# Side-chain swaps in an antibody Fv against a DUF2922 protein

The starting design is an antibody Fv, with heavy and light variable domains, modelled against a DUF2922 domain-containing protein from Acidaminococcus.

Target sequence: MYNKNHNLDIMFKDGYKNSRTVRIPCPKETLTAEAVTAAAQEIINLGTLLTDKNYPLVSMTSAKVKLVTDILDK

Starting design: VH: EVQLVQSGAEVKKPGESLKISCKGSGYGFSFHYIGWVRQMPGKGLEWMGVIFPLNSGTRYSPSFQGQVTISADKSISTAYLQWSSLKASDTAMYYCARTYYFRYGGRYNYLMDVWGKGTTVTVSS VL: QSVLTQPPSASGTPGQRVTISCSGSSSNIGSNFVYWYQQLPGTAPKLFIYRDRPADSGVPDRFSGSKSGTSASLAISGLRSEDEADYYCAATDSSSNSLVFGTGTKVTVL

Predicted starting complex, target first:
């Protein structure tokens, strides 16, 4: 089961404390800290996503599930 | 705050076993690597290996493969370094450090950012 | 097994610039990022430099790093008495897939 109205926002840092957020729409309803950490490590291991200062991601700093409502959609 | 608290100093004799600990707090312990570093008296730093506590995946420096065991108990946020039979040459300071393991340009990198204060191990007759 | 080579010591007077070399190979410094650690007497190492400059805002900007080919350098501008410590370079070695440290350099402030 998936939360269609939510996004999972994972914030990462580089080695200089700059950050980048990766957004994953429709996260699983049974999301665990273990699953998020495994996904975050896979994102780090891709090695192609960079901060806006062009440095590689080295660590997840937070992960938050946020409600998303399209103000124009009924 | 992020802290790594290491177990107290040890005085042992050759042939004895030993397990020293490193307890992390202030962060998601299971979800970050822990590395171990040896520093013999008056000598430099030597990387021993790392563990990922979530799955207990380990990687050893070639110099330490088969010489020590790195383990973790994620339920109590603790990593361990263990010898089955100590030698006098194991006399050293042992540090644990939180380690980022990441990829860039097709290459993997280690970055140790937070260090414990160390555990002194003395092995003598 | 791989180790990075550093001079055993370096010295300067307050205000001077001191540099510390770190020599490696194509499988470590030549391919991968270089880190520098400061170890004050009787304390644990602290990460000072990631690649070319301080990783942490608590580390003075007068510390900087560089590399060329298979060698790296740490520079300390405006040397101060609190900079008296041991300094270690480090890099991942791709052939052993391990982190390797330099032999260490003791910096003395005269």
């Amino acid at each position: 089961m998936y939360n269609k109205n939510h996004n999972l926002d994972i914030m990462f840092k580089d080695g200089y404390k700059n950050s980048r957020t990766v957004r994953i729409p429709c996260p699983k309803e049974t999301l665990t800290a273990e699953a998020v950490t495994a996904a975050a490590q896979e994102i780090i291991n891709l090695g192609t996503l960079l901060t806006d200062k062009n440095y590689p991601l080295v660590s997840m700093t937070s992960a938050k599930v946020k409600l998303v409502t399209d103000i124009l959609d009924k | 705050e992020v802290q790594l608290v290491q177990s107290g100093a040890e005085v042992k004799k050759p042939g004895e076993s030993l397990k020293i600990s490193c307890k992390g707090s202030g962060y998601g312990f299971s979800f970050h690597y822990i590395g171990w570093v040896r520093q013999m008296p008056g000598k430099g730093l030597e990387w021993m290996g790392v563990i990922f506590p979530l799955n207990s995946g380990t990687r050893y420096s070639p110099s330490f493969q088969g010489q020590v065991t790195i383990s973790a108990d994620k339920s109590i946020s603790t990593a361990y370094l263990q010898w089955s039979s100590l030698k006098a040459s194991d006399t050293a300071m042992y540090y644990c450090a939180r380690t980022y393991y990441f990829r860039y340009g097709g290459r993997y990198n280690y970055l140790m950012d937070v260090w414990g204060k160390g555990t002194t191990v003395t092995v003598s007759s | 097994q791989s180790v990075l080579t550093q001079p055993p010591s370096a010295s300067g007077t307050p205000g001077q610039r001191v540099t510390i070399s770190c020599s490696g190979s194509s499988s470590n410094i030549g391919s991968n990022f270089v880190y520098w650690y400061q170890q004050l007497p009787g304390t644990a190492p602290k990460l000072f430099i990631y690649r070319d400059r301080p990783a942490d805002s608590g580390v003075p900007d007068r510390f900087s790093g560089s590399k060329s080919g298979t060698s790296a350098s740490l520079a300390i501008s405006g040397l101060r008495s609190e900079d008296e410590a041991d300094y270690y370079c480090a890099a991942t070695d791709s052939s052993s897939n391990s982190l390797v440290f330099g032999t260490g350099t003791k910096v003395t402030v005269l």

Every structure and outcome here reflects a computed view of the interface, and none is a laboratory measurement. Residues are numbered sequentially along each chain, without an antibody numbering scheme.

Heavy CDR3 spans the middle of the site: its Tyr100, Phe102 and Tyr104 cover target Lys13, Leu50, Pro56, Val58 and Ser59, while its Tyr101 and Arg103 reach a target helix at Gln41 and Asn45. Heavy Phe31 and Leu54 lie near target Glu34. The light chain meets target Gly15, Tyr16, Tyr55 and Pro56. Each variant is made from, and compared with, the best design so far, called the template.

## Light Y50M

On this prediction, light Y50M would make binding weaker. Light Tyr50, a framework residue bordering CDR2, rests on target Gly15 and Tyr16 and makes a backbone hydrogen bond to the latter. The methionine variant cannot be placed reliably; a flexible, unbranched chain may support this target loop less well. The template stays.

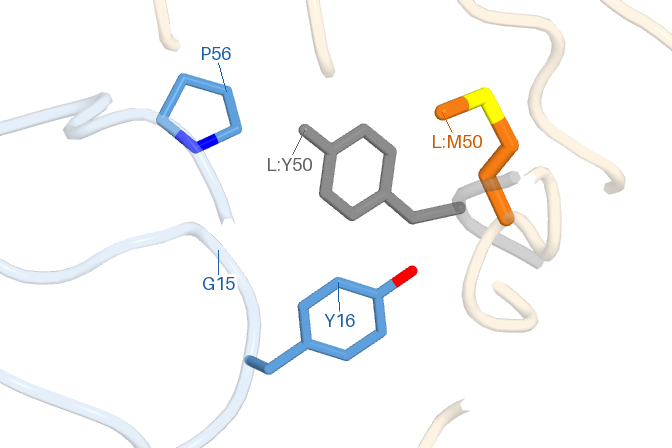
Light Y50M, with the old side chain in gray, the new one in orange, and target Gly15, Tyr16 and Pro56 in blue. Dashes in these pictures mark polar contacts in a single prediction; some don't hold up in repeat predictions, and the text doesn't count them.

## Heavy Y104R

Against the template, heavy Y104R likely loses on predicted binding. Heavy Tyr104 in CDR3 lies against target Leu50 and Pro56, whereas the arginine variant has no dependable binding geometry. This nonpolar patch probably suits a ring better than a positive charge. The swap is dropped.

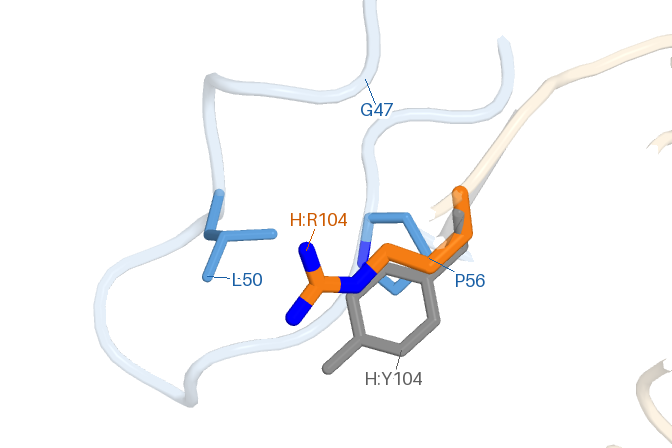
Heavy Y104R beside target Gly47, Leu50 and Pro56.

## Light Y50L

In the light Y50L variant, modelled binding is about as strong as in the template. Leucine keeps the packing against target Gly15 and Tyr16 and the backbone hydrogen bond. An aromatic ring therefore seems dispensable here, but with no advantage gained, tyrosine stays.

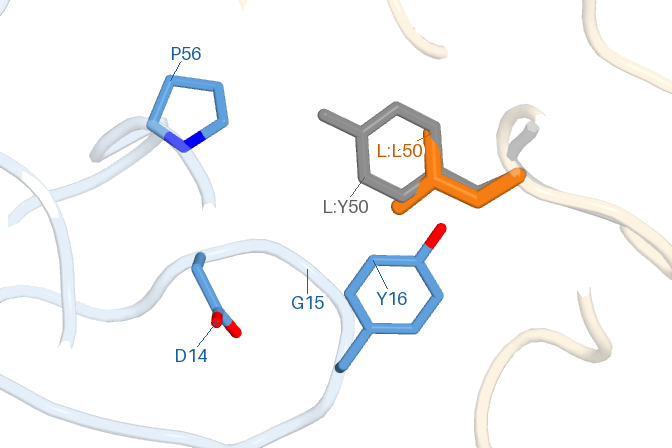
Light Y50L with target Asp14, Gly15, Tyr16 and Pro56.

## Heavy F31L

The heavy F31L variant shows essentially unchanged predicted binding. Heavy Phe31 in CDR1 touches target Ala33, Glu34 and Thr37; leucine meets target Met60 instead. Elsewhere, heavy Tyr108 gains contact with target Asn45. The gains and losses may cancel, and the swap is not kept.

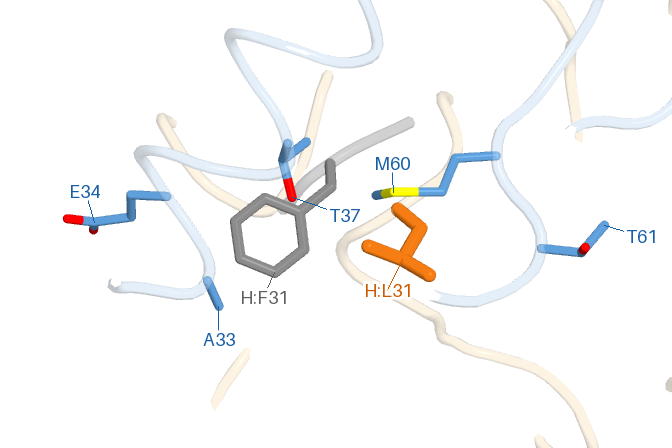
Heavy F31L among target Ala33, Glu34, Thr37 and Met60.

## Heavy F102I

On this prediction, heavy F102I would make binding much weaker. Heavy Phe102 in CDR3 sits on target Pro56 and Val58, and with isoleucine the complex becomes uncertain. Although still hydrophobic, the shorter, β-branched side chain probably cannot cover the surface that the flat ring does. Phenylalanine stays.

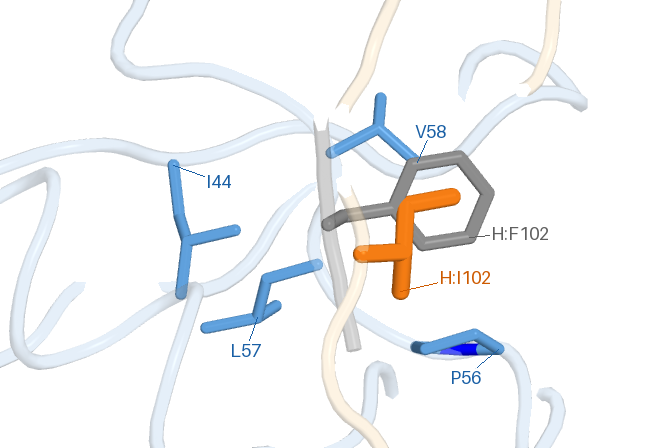
Heavy F102I near target Ile44, Pro56, Leu57 and Val58.

## Heavy F31M

Against the template, heavy F31M likely wins on predicted binding. Methionine retains the contact with target Thr37 but gives up those with Ala33 and Glu34. Across the interface, target Tyr16 gains packing from light Arg51 and a backbone hydrogen bond from light Asp52. The benefit may therefore come from how the whole Fv settles. This variant becomes the template.

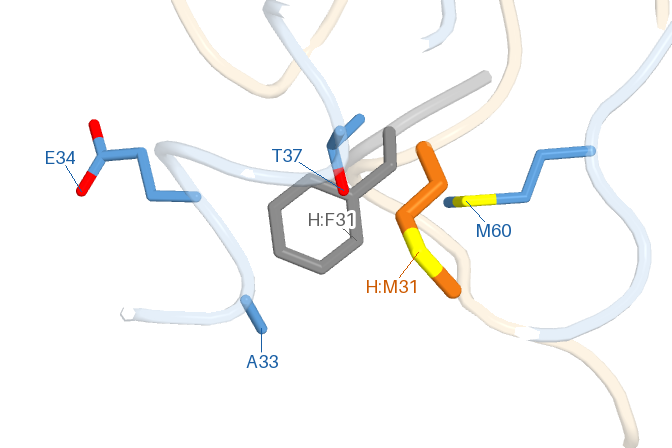
Heavy F31M with target Ala33, Glu34, Thr37 and Met60.

## Heavy R103Y

In the heavy R103Y variant, modelled binding is weaker than in the template. There, heavy Arg103 in CDR3 touches target Asn45 and Gly47 and hydrogen-bonds to the Asn45 backbone. Tyrosine adds contact with target Leu46 but loses that bond, and light Arg51 leaves target Tyr16. The added packing apparently fails to offset these losses, and the swap is dropped.

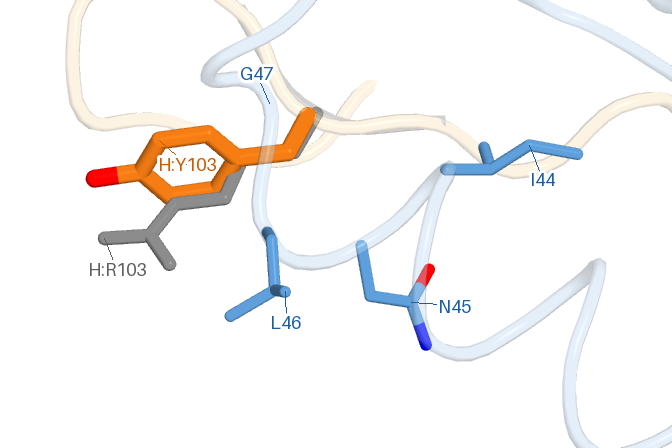
Heavy R103Y beside target Ile44, Asn45, Leu46 and Gly47.

## Light Y50F

The light Y50F variant shows poorer predicted binding. Phenylalanine lacks only the hydroxyl and preserves the contacts with target Gly15 and Tyr16. However, target Tyr16 loses its packing with light Arg51 and its backbone hydrogen bond from light Asp52, while light Asp56 arrives at target Tyr16 and Lys17. Since leucine is tolerated without a hydroxyl, this rearrangement seems the likelier cause. The template stands.

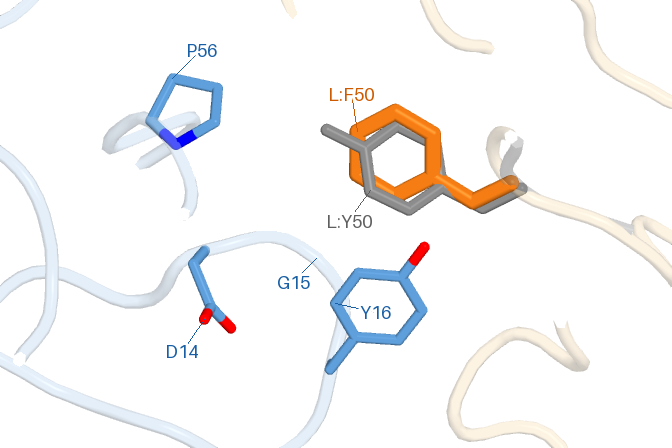
Light Y50F near target Asp14, Gly15, Tyr16 and Pro56.

## Light Y50K

On this prediction, light Y50K would make binding much weaker. The packing of light Tyr50 on target Gly15 and Tyr16 gives way to an unreliable model of the complex. Lysine is flexible like methionine, and partly burying its charge may add a further cost. The swap is discarded.

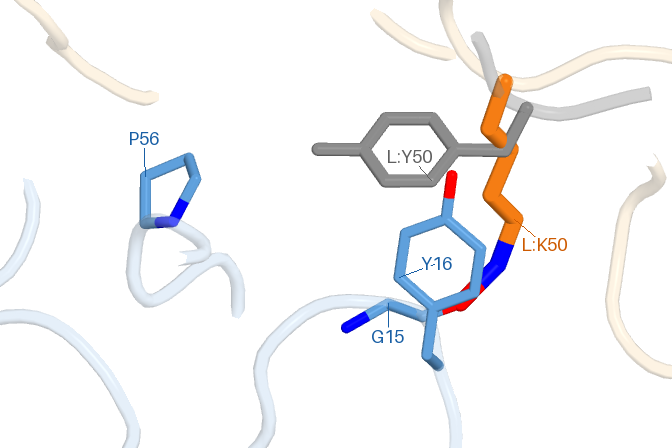
Light Y50K with target Gly15, Tyr16 and Pro56.

## Heavy R103G

Against the template, heavy R103G likely wins on predicted binding by a wide margin. Arginine's contacts with target Asn45 and Gly47 are replaced by a hydrogen bond between the backbones of heavy Gly103 and target Ile44. Heavy Tyr101 gains packing on target Asn45, while heavy Tyr100 loses its packing on target Lys13. Glycine's small size and conformational freedom plausibly let CDR3 approach the end of the helix more closely. The swap enters the template.

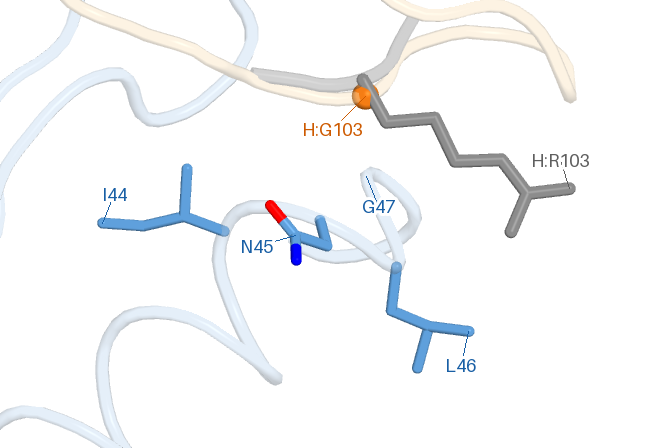
Heavy R103G near target Ile44, Asn45, Leu46 and Gly47.

## Heavy Y100L+Y101F

In the heavy Y100L+Y101F variant, computed binding roughly matches the template's. Heavy Leu100 still touches target Val58 but loses tyrosine's hydrogen bond to target Lys13 and contact with target Ser59. Heavy Phe101 preserves the backbone hydrogen bond to target Gln41 and the packing on target Asn45, and heavy Tyr33 newly meets target Gln41. The two CDR3 swaps could be individually neutral or could offset each other. Neither is kept.

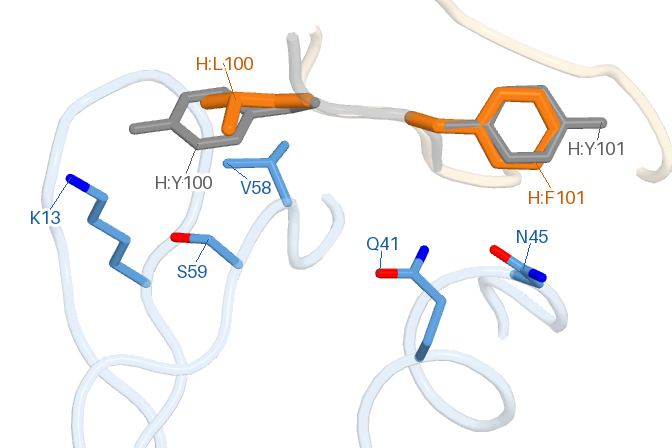
Heavy Y100L+Y101F with target Lys13, Gln41, Asn45, Val58 and Ser59.

## Heavy Y108F

The heavy Y108F variant shows about the same predicted binding. Either ring at this CDR3 position rests against target Asn45, suggesting that the hydroxyl contributes little. The template keeps tyrosine.

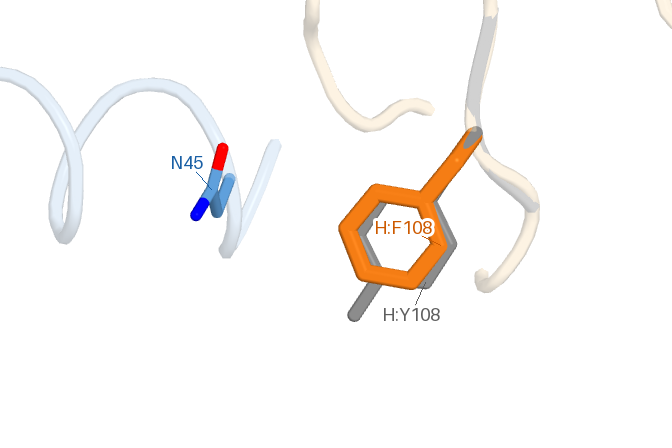
Heavy Y108F beside target Asn45.

## Light F33R

On this prediction, light F33R would weaken binding greatly. Light Phe33 in CDR1 joins heavy Phe102 and Tyr104 around target Pro56, and the arginine variant yields no trustworthy placement. Proline pairs well with aromatic faces and offers no countercharge, which may explain the loss. The swap is dropped.

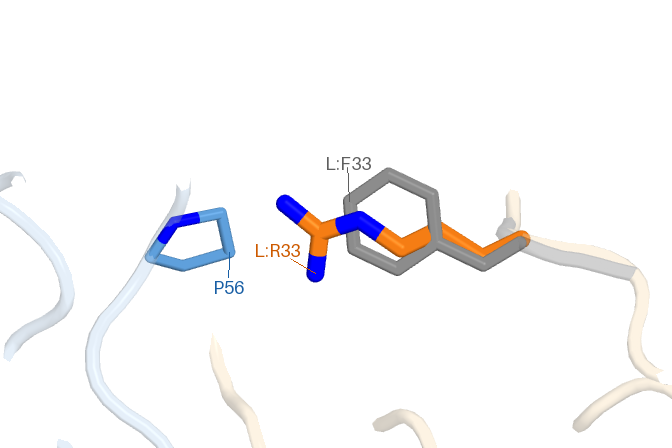
Light F33R, with the variant overlaid on the template's pose, beside target Pro56.

## Heavy H32N+L54N

Against the template, heavy H32N+L54N likely wins on predicted binding. In CDR1, heavy His32 only grazes target Ser59 in the template, whereas asparagine hydrogen-bonds to it. In CDR2, heavy Asn54 retains leucine's contacts with target Glu34 and Thr37, gives up target Ala38, and adds a hydrogen bond to the target Glu34 backbone. Heavy Phe52 replaces heavy Met31 against target Thr37, and heavy Tyr100 regains its packing on target Lys13. Small amides seem to suit these polar partners, although neither swap can be credited alone. Both are carried forward.

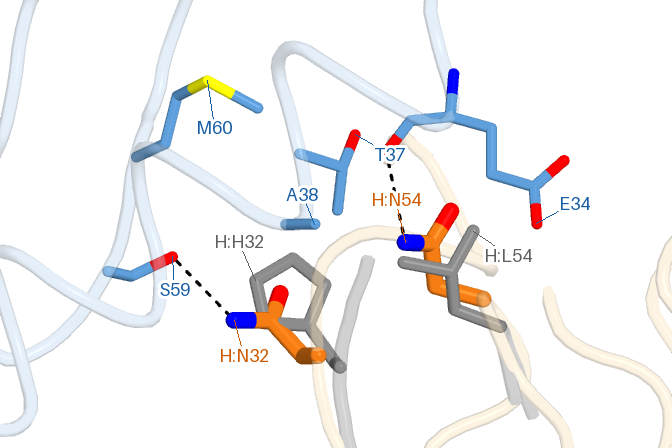
Heavy H32N+L54N with target Glu34, Thr37, Ala38, Ser59 and Met60.

## Heavy F102I on the current template

In this heavy F102I variant, modelled binding is far weaker than in the template. Heavy Phe102 still covers target Pro56 and Val58, and isoleucine again leaves the complex poorly defined. The intervening swaps apparently do not compensate for losing the ring, so phenylalanine remains.

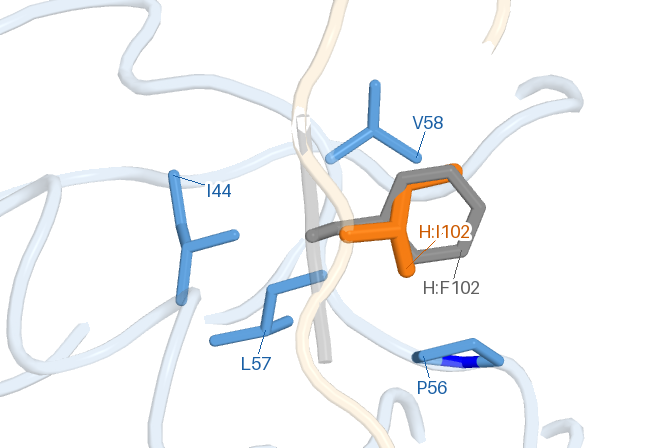
Heavy F102I beside target Ile44, Pro56, Leu57 and Val58.

## Heavy F31M+H32N+L54N+R103G

The best design overall carries these four heavy-chain swaps and the original light chain. Its interface is modelled with confidence, and its predicted binding is far better than that of the starting design.

Final design: VH: EVQLVQSGAEVKKPGESLKISCKGSGYGFSMNYIGWVRQMPGKGLEWMGVIFPNNSGTRYSPSFQGQVTISADKSISTAYLQWSSLKASDTAMYYCARTYYFGYGGRYNYLMDVWGKGTTVTVSS VL: QSVLTQPPSASGTPGQRVTISCSGSSSNIGSNFVYWYQQLPGTAPKLFIYRDRPADSGVPDRFSGSKSGTSASLAISGLRSEDEADYYCAATDSSSNSLVFGTGTKVTVL

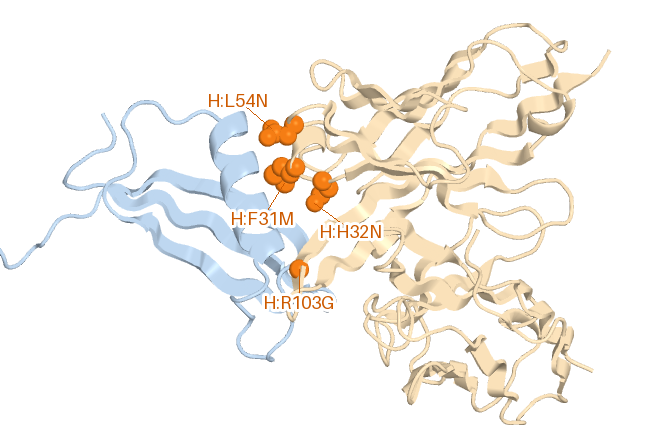
The whole final complex, with the target in pale blue, the binder in pale orange, and side chains that differ from the start as orange spheres.

## What this target wants from a binder

The predictions favor aromatic rings around target Pro56 and nearby Leu50 and Val58, supplied by heavy Phe102, heavy Tyr104 and light Phe33. At target Gly15 and Tyr16, they favor tyrosine or leucine in light position 50.

Along the target helix and near target Ser59, they favor smaller or more flexible residues: above all glycine at heavy 103, allowing a backbone bond to target Ile44, but also methionine at heavy 31 and asparagines, tested only together, at heavy 32 and 54. Heavy 100, 101 and 108 tolerate the nonpolar replacements tried.

The predictions disfavor isoleucine at heavy 102, arginine at heavy 104 or light 33, tyrosine at heavy 103, and methionine, phenylalanine or especially lysine at light 50.